The target is the bacterial enamine deaminase RidA: MERIGTREIAGARAAEAVATEDLIFFSGITAKDTSLSAADQTSWCLQRLDQLLEQLGEDQGSVLMIHIWLSDMRYFGAMNKAWNHWIDKENPPARTCVSGELHRPDILVEVVATAARTAGTEGR

The starting binder is a 124-residue nanobody: EVQLLESGGGEVQPGGSLRLSCAASGFKFRYYYYSWYRQAPGKQREWVSYISRGGITEYAESVKGRFTISRDNAKNTLYLQMSSLRAEDTAVYYCAKIEFLLSDNGIRPFPDVWGQGTLVTVKP

Predicted starting complex, target first:
């Protein structure tokens, strides 16, 4: 079992990612600059996910599921614009999008991902 | 070794067409973003066009409607179809792999890897 980025996050100790032999679970990702638009907060989150995947020897093609949380569904179109720039249309993950109260009011987008682990394994 | 290699440049009459290719090797082409740039003699390198991972395209105003960027993920190749060429399009054309720097203040794109360039000459 491998943990990446174990630290204090919002007053609680957590890892940015936890990997088993077969799966990677990512903590929810939010942009550091919450004055950004919803599209730019989304892009930040997705690019951060790419960085974390790379640290584990993976890429977007290994992502299985993304849960997107919006502070308000009015941001759905802006989030999708950022998604469409980021996504590999031939190998997309499963996706769901809901709205809810995020832990601060200026956080507009939170991204929660689960990926397969393929580095150093036989086929999938 | 990470490489980009442009081809397809040459001499053409005004109003003519050329197709530039940029062959990529040493990395998973499909998971990245690409731009074309150009540099006329004695001028700074200028951005021409961009294509996202998801195929969303953008163009500099000076080339809109005349140039088309595309990508073929199966062939690891980026293209620039140029038509209605003008004397002011004469330049060395470069392809670039675009990376994103994340910071506490946002997200900034930058060219990570450059090709060596291919010369396009539009006769006066």
């Amino acid at each position: 079992m491998e943990r990446i980025g174990t630290r204090e996050i919002a007053g609680a100790r957590a890892a940015e990612a936890v990997a088993t032999e077969d799966l990677i679970f990512f903590s929810g990702i939010t942009a550091k600059d919450t004055s950004l638009s919803a599209a730019d907060q989304t892009s930040w989150c997705l690019q951060r996910l790419d960085q974390l995947l790379e640290q584990l020897g993976e890429d977007q093609g290994s992502v299985l599921m993304i849960h997107i949380w919006l502070s308000d569904m009015r941001y759905f179109g802006a989030m999708n614009k950022a998604w469409n720039h980021w996504i590999d249309k031939e190998n997309p993950p499963a996706r769901t999008c809901v709205s809810g109260e995020l832990h601060r009011p200026d956080i507009l987008v939170e991204v929660v991902a689960t990926a397969a682990r393929t580095a150093g394994t036989e086929g999938r | 070794e990470v490489q980009l290699l442009e081809s397809g440049g040459g001499e053409v009459q005004p109003g003519g067409s050329l197709r530039l290719s940029c062959a990529a090797s040493g990395f998973k082409f499909r998971y990245y973003y690409y731009s074309w740039y150009r540099q006329a003699p004695g001028k700074q390198r200028e951005w021409v066009s961009y294509i996202s991972r998801g195929g969303i395209t953008e163009y500099a105003e000076s080339v809109k409607g005349r140039f088309t960027i595309s990508r073929d993920n199966a062939k690891n190749t980026l293209y620039l179809q140029m038509s209605s060429l003008r004397a002011e399009d004469t330049a060395v054309y470069y392809c670039a792999k675009i990376e994103f720097l994340l910071s506490d203040n946002g997200i900034r794109p930058f060219p990570d890897v450059w090709g060596q360039g291919t010369l396009v000459t539009v006769k006066p």

The site on RidA comprises helical residues around Trp44, Gln47 and His85, bordered by charged loop residues that include Lys32, Asp59, Asp88 and Glu90. Numbering runs sequentially along each chain and follows no antibody scheme. All structures and all effects of sequence changes are computed predictions, not measurements. Each mutant of the binder is compared with the baseline, the best design up to that point.

With glutamine in place of Tyr50 and leucine in place of Ser52, both in CDR2, the modelled interface deteriorates sharply. In the baseline, Ser52 rests against target His85 and hydrogen-bonds to its backbone, while Tyr50 only grazes it. The mutant cannot be placed reliably on the target. Leucine's bulk and lack of a hydroxyl may be responsible, but the two swaps are not separated.

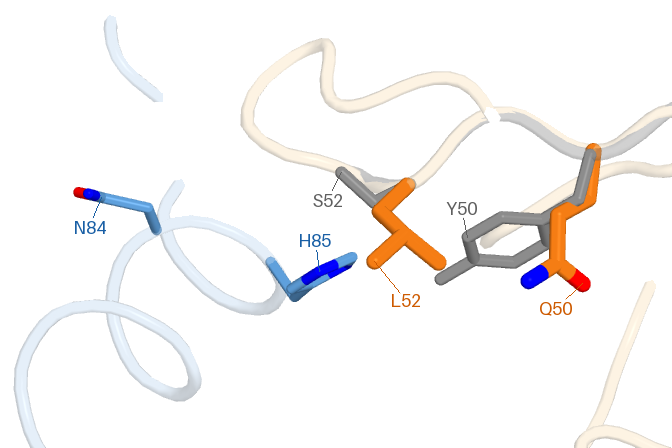
Glutamine in place of Tyr50 and leucine in place of Ser52, overlaid on the baseline pose, with old side chains gray, new ones orange and target Asn84 and His85 blue. Each close-up shows one of several predicted models, with close polar atoms joined by dashes; the discussion ignores those that don't recur across predictions.

Tyrosine in place of Glu58 in CDR2, with threonine in place of Ser103 in CDR3, is predicted to improve binding greatly, and this mutant becomes the baseline. Glu58 only brushes target His85, Tyr58 has no steady contact, and Thr103 keeps serine's backbone hydrogen bond to target Trp44. Elsewhere, binder Tyr33 and Tyr50 now lie against target His85, and Tyr50 hydrogen-bonds to it. Binder Arg53 and Ile56 lose contacts with that histidine, and binder Ile107 leaves target Ser43. A better aromatic setting for the histidine may explain the gain, though neither swap can be credited alone.

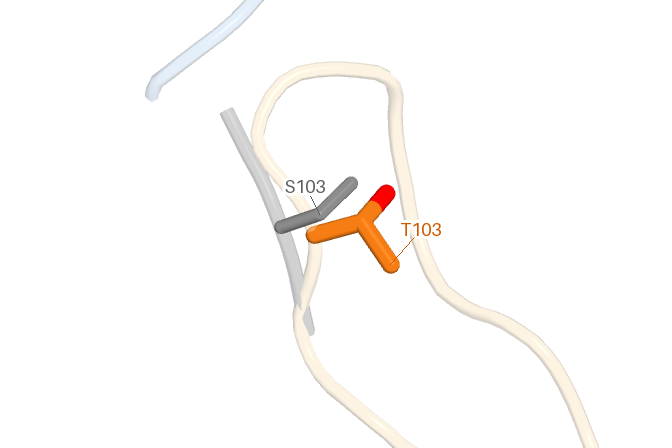
Threonine in place of Ser103, with no target residue near enough to draw.

Valine in place of Ile107 in CDR3 leaves the modelled interface essentially unchanged, and the baseline stands. Both side chains lie against target Trp44 and Gln47, so isoleucine's extra carbon seems dispensable. Binder Gly54 loses a backbone hydrogen bond to target Lys89 at no evident cost.

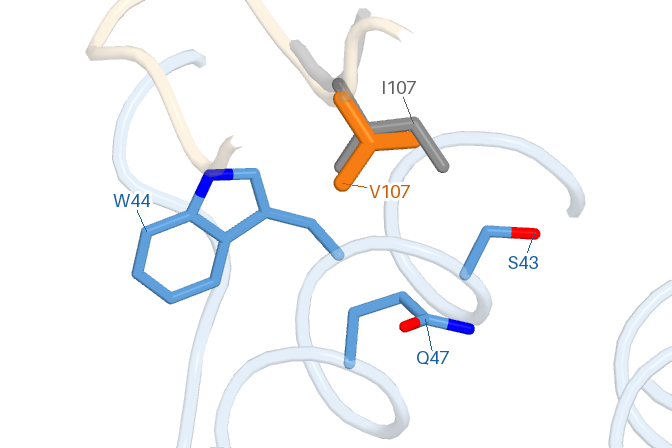
Valine in place of Ile107, beside target Ser43, Trp44 and Gln47.

With serine in place of Tyr32 in CDR1, the modelled interface improves, and the swap is carried forward. Neither residue touches the target steadily. Binder Tyr31 stops packing against target Gly61, as does binder Arg53 against target Gln60 and Asp88. These contacts do not explain the gain.

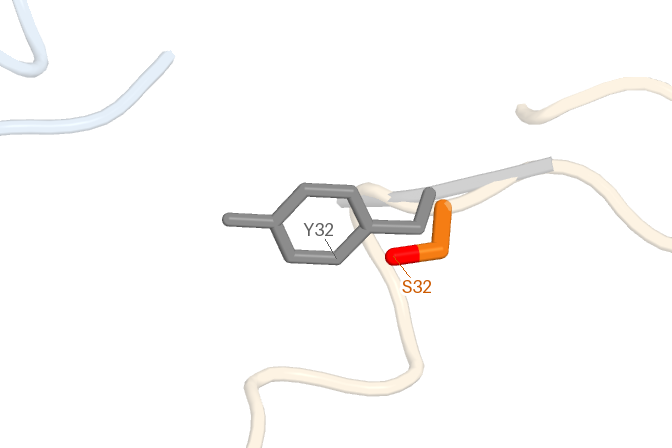
Serine in place of Tyr32, with no target residue within drawing range.

Serine in place of Arg30 in CDR1, combined with tyrosine in place of Ile107, is predicted to impair binding severely. No dependable pose emerges. Serine cannot reproduce arginine's salt bridges to target Asp88 and Glu90. Tyrosine may also be too large for the spot on target Trp44 and Gln47 that accepts isoleucine or valine. Either swap could account for the loss.

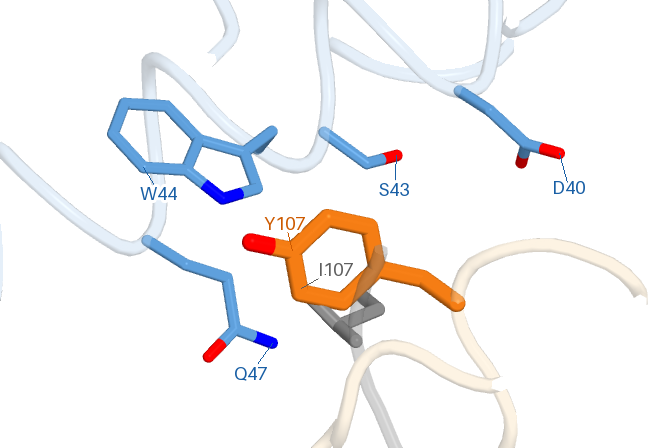
Tyrosine in place of Ile107, near target Asp40, Ser43, Trp44 and Gln47.

Histidine in place of Arg53 in CDR2 makes the modelled interface deteriorate markedly. Arg53 forms a salt bridge with target Asp50, hydrogen-bonds to the backbone of target Trp86, and lies along that residue and Ile87. The mutant's position is uncertain, but this lone swap shows that the prediction depends on residue 53. Histidine, shorter and mostly uncharged, probably cannot serve both the carboxylate and the backbone.

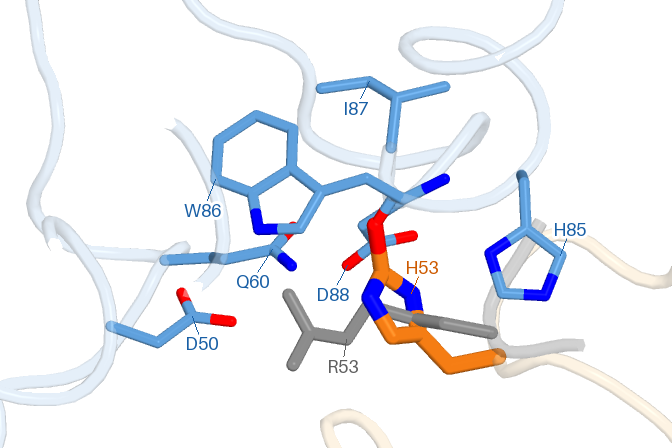
Histidine in place of Arg53, with target residues including Asp50, Trp86 and Ile87.

A mutant with serine in place of Arg53 and leucine in place of Phe100, in CDR3, has a far poorer modelled interface. It settles into no reliable pose. Serine lacks the reach and charge to pair with target Asp50, and leucine removes the flat ring that rests on target Gln47. Losing the arginine may be enough, so the importance of Phe100 stays open.

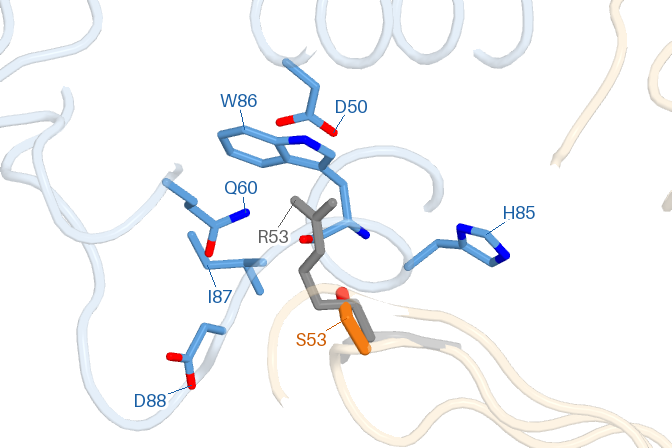
Serine in place of Arg53, overlaid on the baseline pose near target Asp50, Gln60 and His85 to Asp88.

Together, serine in place of Arg30 and tryptophan in place of Leu102, in CDR3, are expected to impair binding strongly. Leu102 nestles among target Trp44, Gln47, Arg48 and Gln51, where an indole ring may not fit. The charge facing target Asp88 and Glu90 is also removed. Without a trustworthy pose or single swaps, these explanations cannot be told apart.

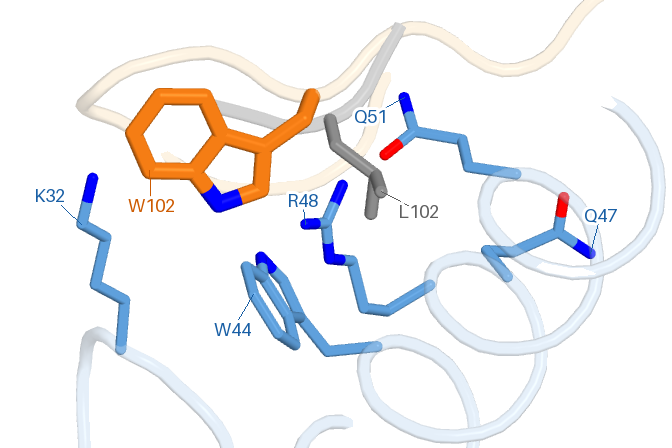
Tryptophan in place of Leu102, overlaid on the baseline pose among target Lys32, Trp44, Gln47, Arg48 and Gln51.

With glutamine in place of both Tyr33, in CDR1, and Arg53, the modelled interface deteriorates greatly. Tyr33 links two parts of the target, hydrogen-bonding to Gln47 and leaning on His85. Glutamine can form hydrogen bonds but supplies neither tyrosine's ring nor arginine's charge, which may be why no clear binding mode appears.

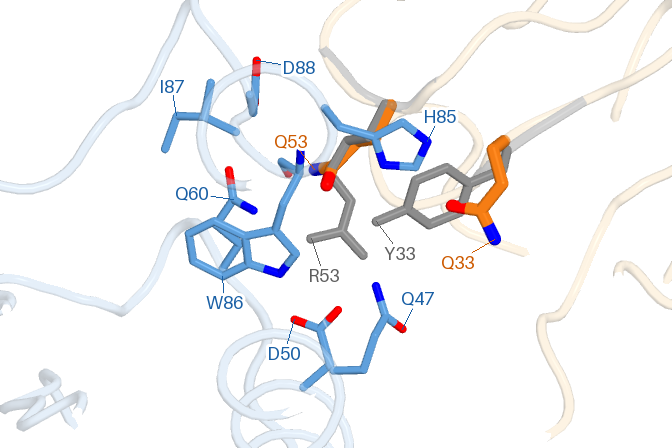
Glutamine in place of Tyr33 and Arg53, overlaid on the baseline pose with target residues including Gln47, Asp50 and His85.

Glycine in place of Arg30, paired with lysine in place of Tyr33, heavily impairs predicted binding. The mutant's placement is unresolved. Glycine offers no side chain to target Asp88 and Glu90, and flexible lysine seems a poor substitute for a ring between target Gln47 and His85. The share of each swap is unknown.

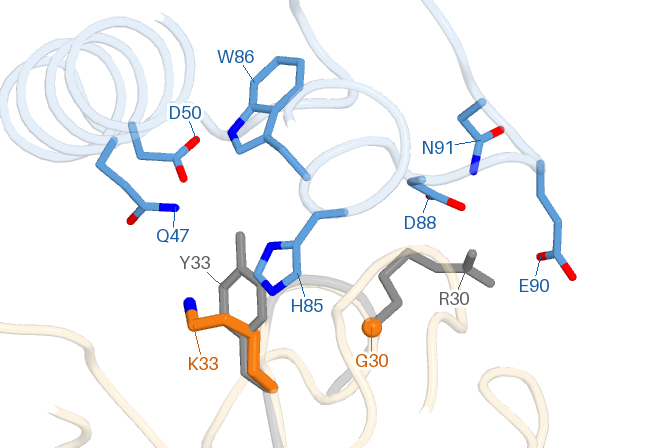
Glycine in place of Arg30 and lysine in place of Tyr33, overlaid on the baseline pose with target residues including Gln47, His85, Asp88 and Glu90.

Serine in place of Gly106 in CDR3 causes a large deterioration of the modelled interface. Gly106 only skims target Leu36 and Trp44, and serine makes no lasting contact. Binder Ile107 comes away from target Trp44, while binder Ile56 regains target His85. Glycine allows backbone angles that other residues disfavor, so it may let the loop present Ile107 to the target.

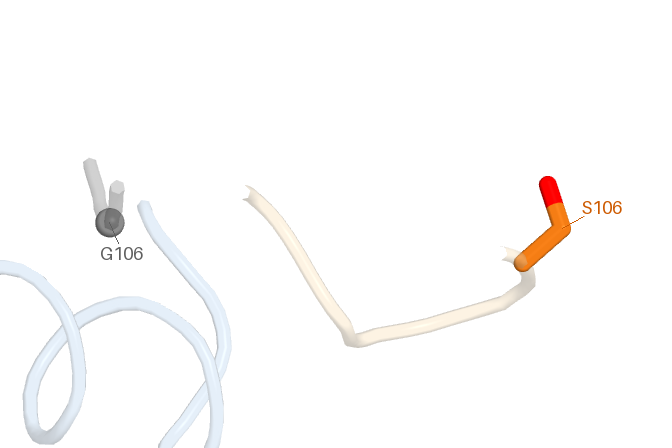
Serine in place of Gly106, with the baseline binder overlaid on the mutant's pose and no target residue near enough to draw.

Aspartate in place of Gly54 in CDR2 and glutamate in place of Asp104 in CDR3 are predicted to impair binding severely. Gly54 makes backbone-to-backbone hydrogen bonds with target His85 and Ile87, a close approach that may leave no room for a side chain. Glutamate keeps the charge that Asp104 pairs with target Lys32, but its length could disturb the geometry. The mutant gives no reliable pose to check either idea.

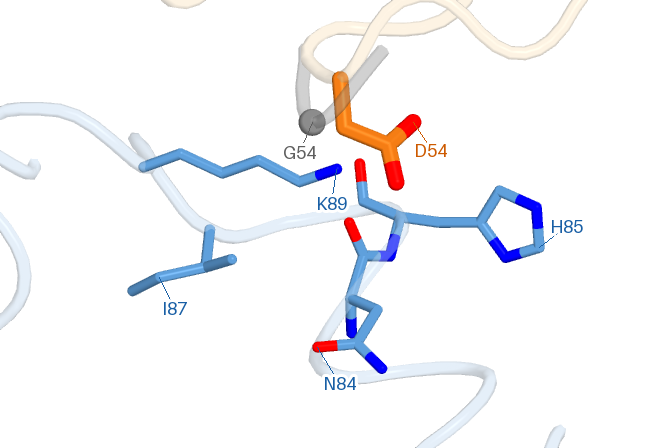
Aspartate in place of Gly54, beside target Asn84, His85, Ile87 and Lys89.

With arginine in place of Tyr31 in CDR1 and leucine in place of Tyr50, the modelled interface deteriorates steeply. Tyr31 covers target Asp59, Gln60 and Asp88 and hydrogen-bonds to the backbone of target Gly61. Arg31 forms salt bridges with both aspartates but gives up the other two partners. Leu50 loses tyrosine's hold on target His85, although binder Tyr58 takes up similar contacts and binder Arg53 regains target Asp88. The new salt bridges apparently do not make up for the two tyrosines.

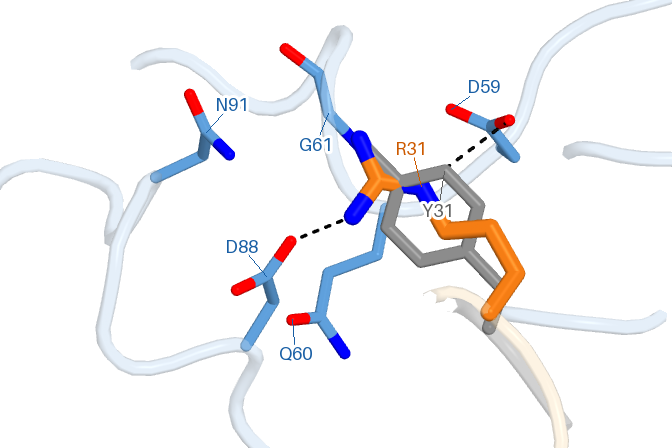
Arginine in place of Tyr31, near target Asp59, Gln60, Gly61, Asp88 and Asn91.

Asparagine in place of Ser52, with aspartate in place of Asn105 in CDR3, greatly impairs predicted binding. Asn52 still lies against target His85 but lacks the hydrogen bond to its backbone, while residue 105 stays at the fringe of target Asp33 and Leu36. Binder Arg53, Gly54 and Ile107 lose contacts with target Ile87, His85 and Gln47, respectively. A larger residue at 52 may displace CDR2, though the added charge at 105 could contribute.

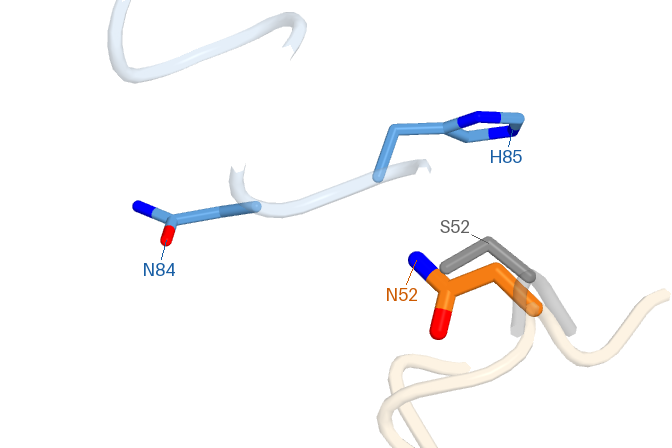
Asparagine in place of Ser52, beside target Asn84 and His85.

Tyrosine in place of Phe110 in CDR3 makes no appreciable difference to the modelled interface and is not kept. Neither ring has a steady target contact, consistent with the added hydroxyl mattering little.

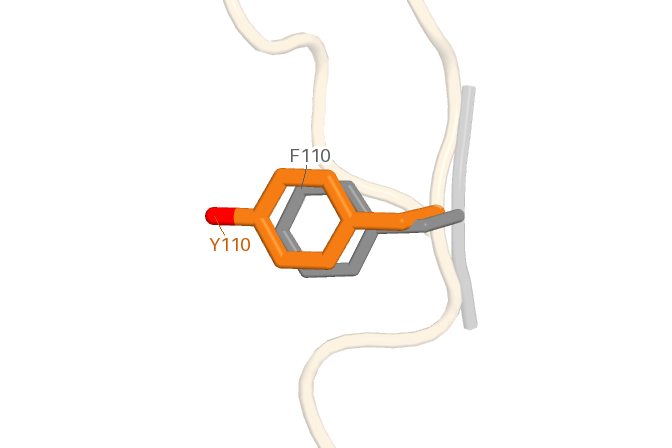
Tyrosine in place of Phe110, with no target residue close enough to show.

The best design carries serine in place of Tyr32, tyrosine in place of Glu58 and threonine in place of Ser103. Its interface is modelled with confidence and is much improved over the start.

Its sequence is: EVQLLESGGGEVQPGGSLRLSCAASGFKFRYSYYSWYRQAPGKQREWVSYISRGGITYYAESVKGRFTISRDNAKNTLYLQMSSLRAEDTAVYYCAKIEFLLTDNGIRPFPDVWGQGTLVTVKP

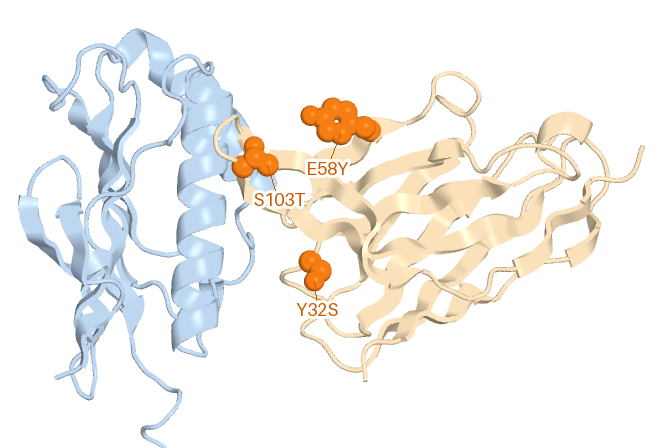
The whole final complex, with the target pale blue, the binder pale orange and the side chains of binder Ser32, Tyr58 and Thr103 as orange spheres.

Against RidA, the predictions favor a binder that matches the site's charges. Arg53, facing target Asp50, has the clearest support. Arg30, facing target Asp88 and Glu90, also appears important, though it is only changed alongside other residues. Binder Lys28 and Asp104 pair with target Asp59 and Lys32, but their individual worth is untested.

Around target His85, the favored arrangement is binder tyrosines at 33 and 50, a small hydroxyl side chain at 52 and glycine at 54, with binder Tyr31 covering target Asp59 to Gly61. Along the target helix bearing Trp44 and Gln47, it is the binder's hydrophobic Phe100 and Leu102, with isoleucine or valine at 107 and glycine just before it. The predictions disfavor replacing Arg53 or Gly106 and, on the evidence of paired swaps, removing Arg30 or the contacting tyrosines, or adding bulk at 52, 54, 102 or 107. The predicted gains come from leaving this core intact and varying nearby side chains that make little direct contact.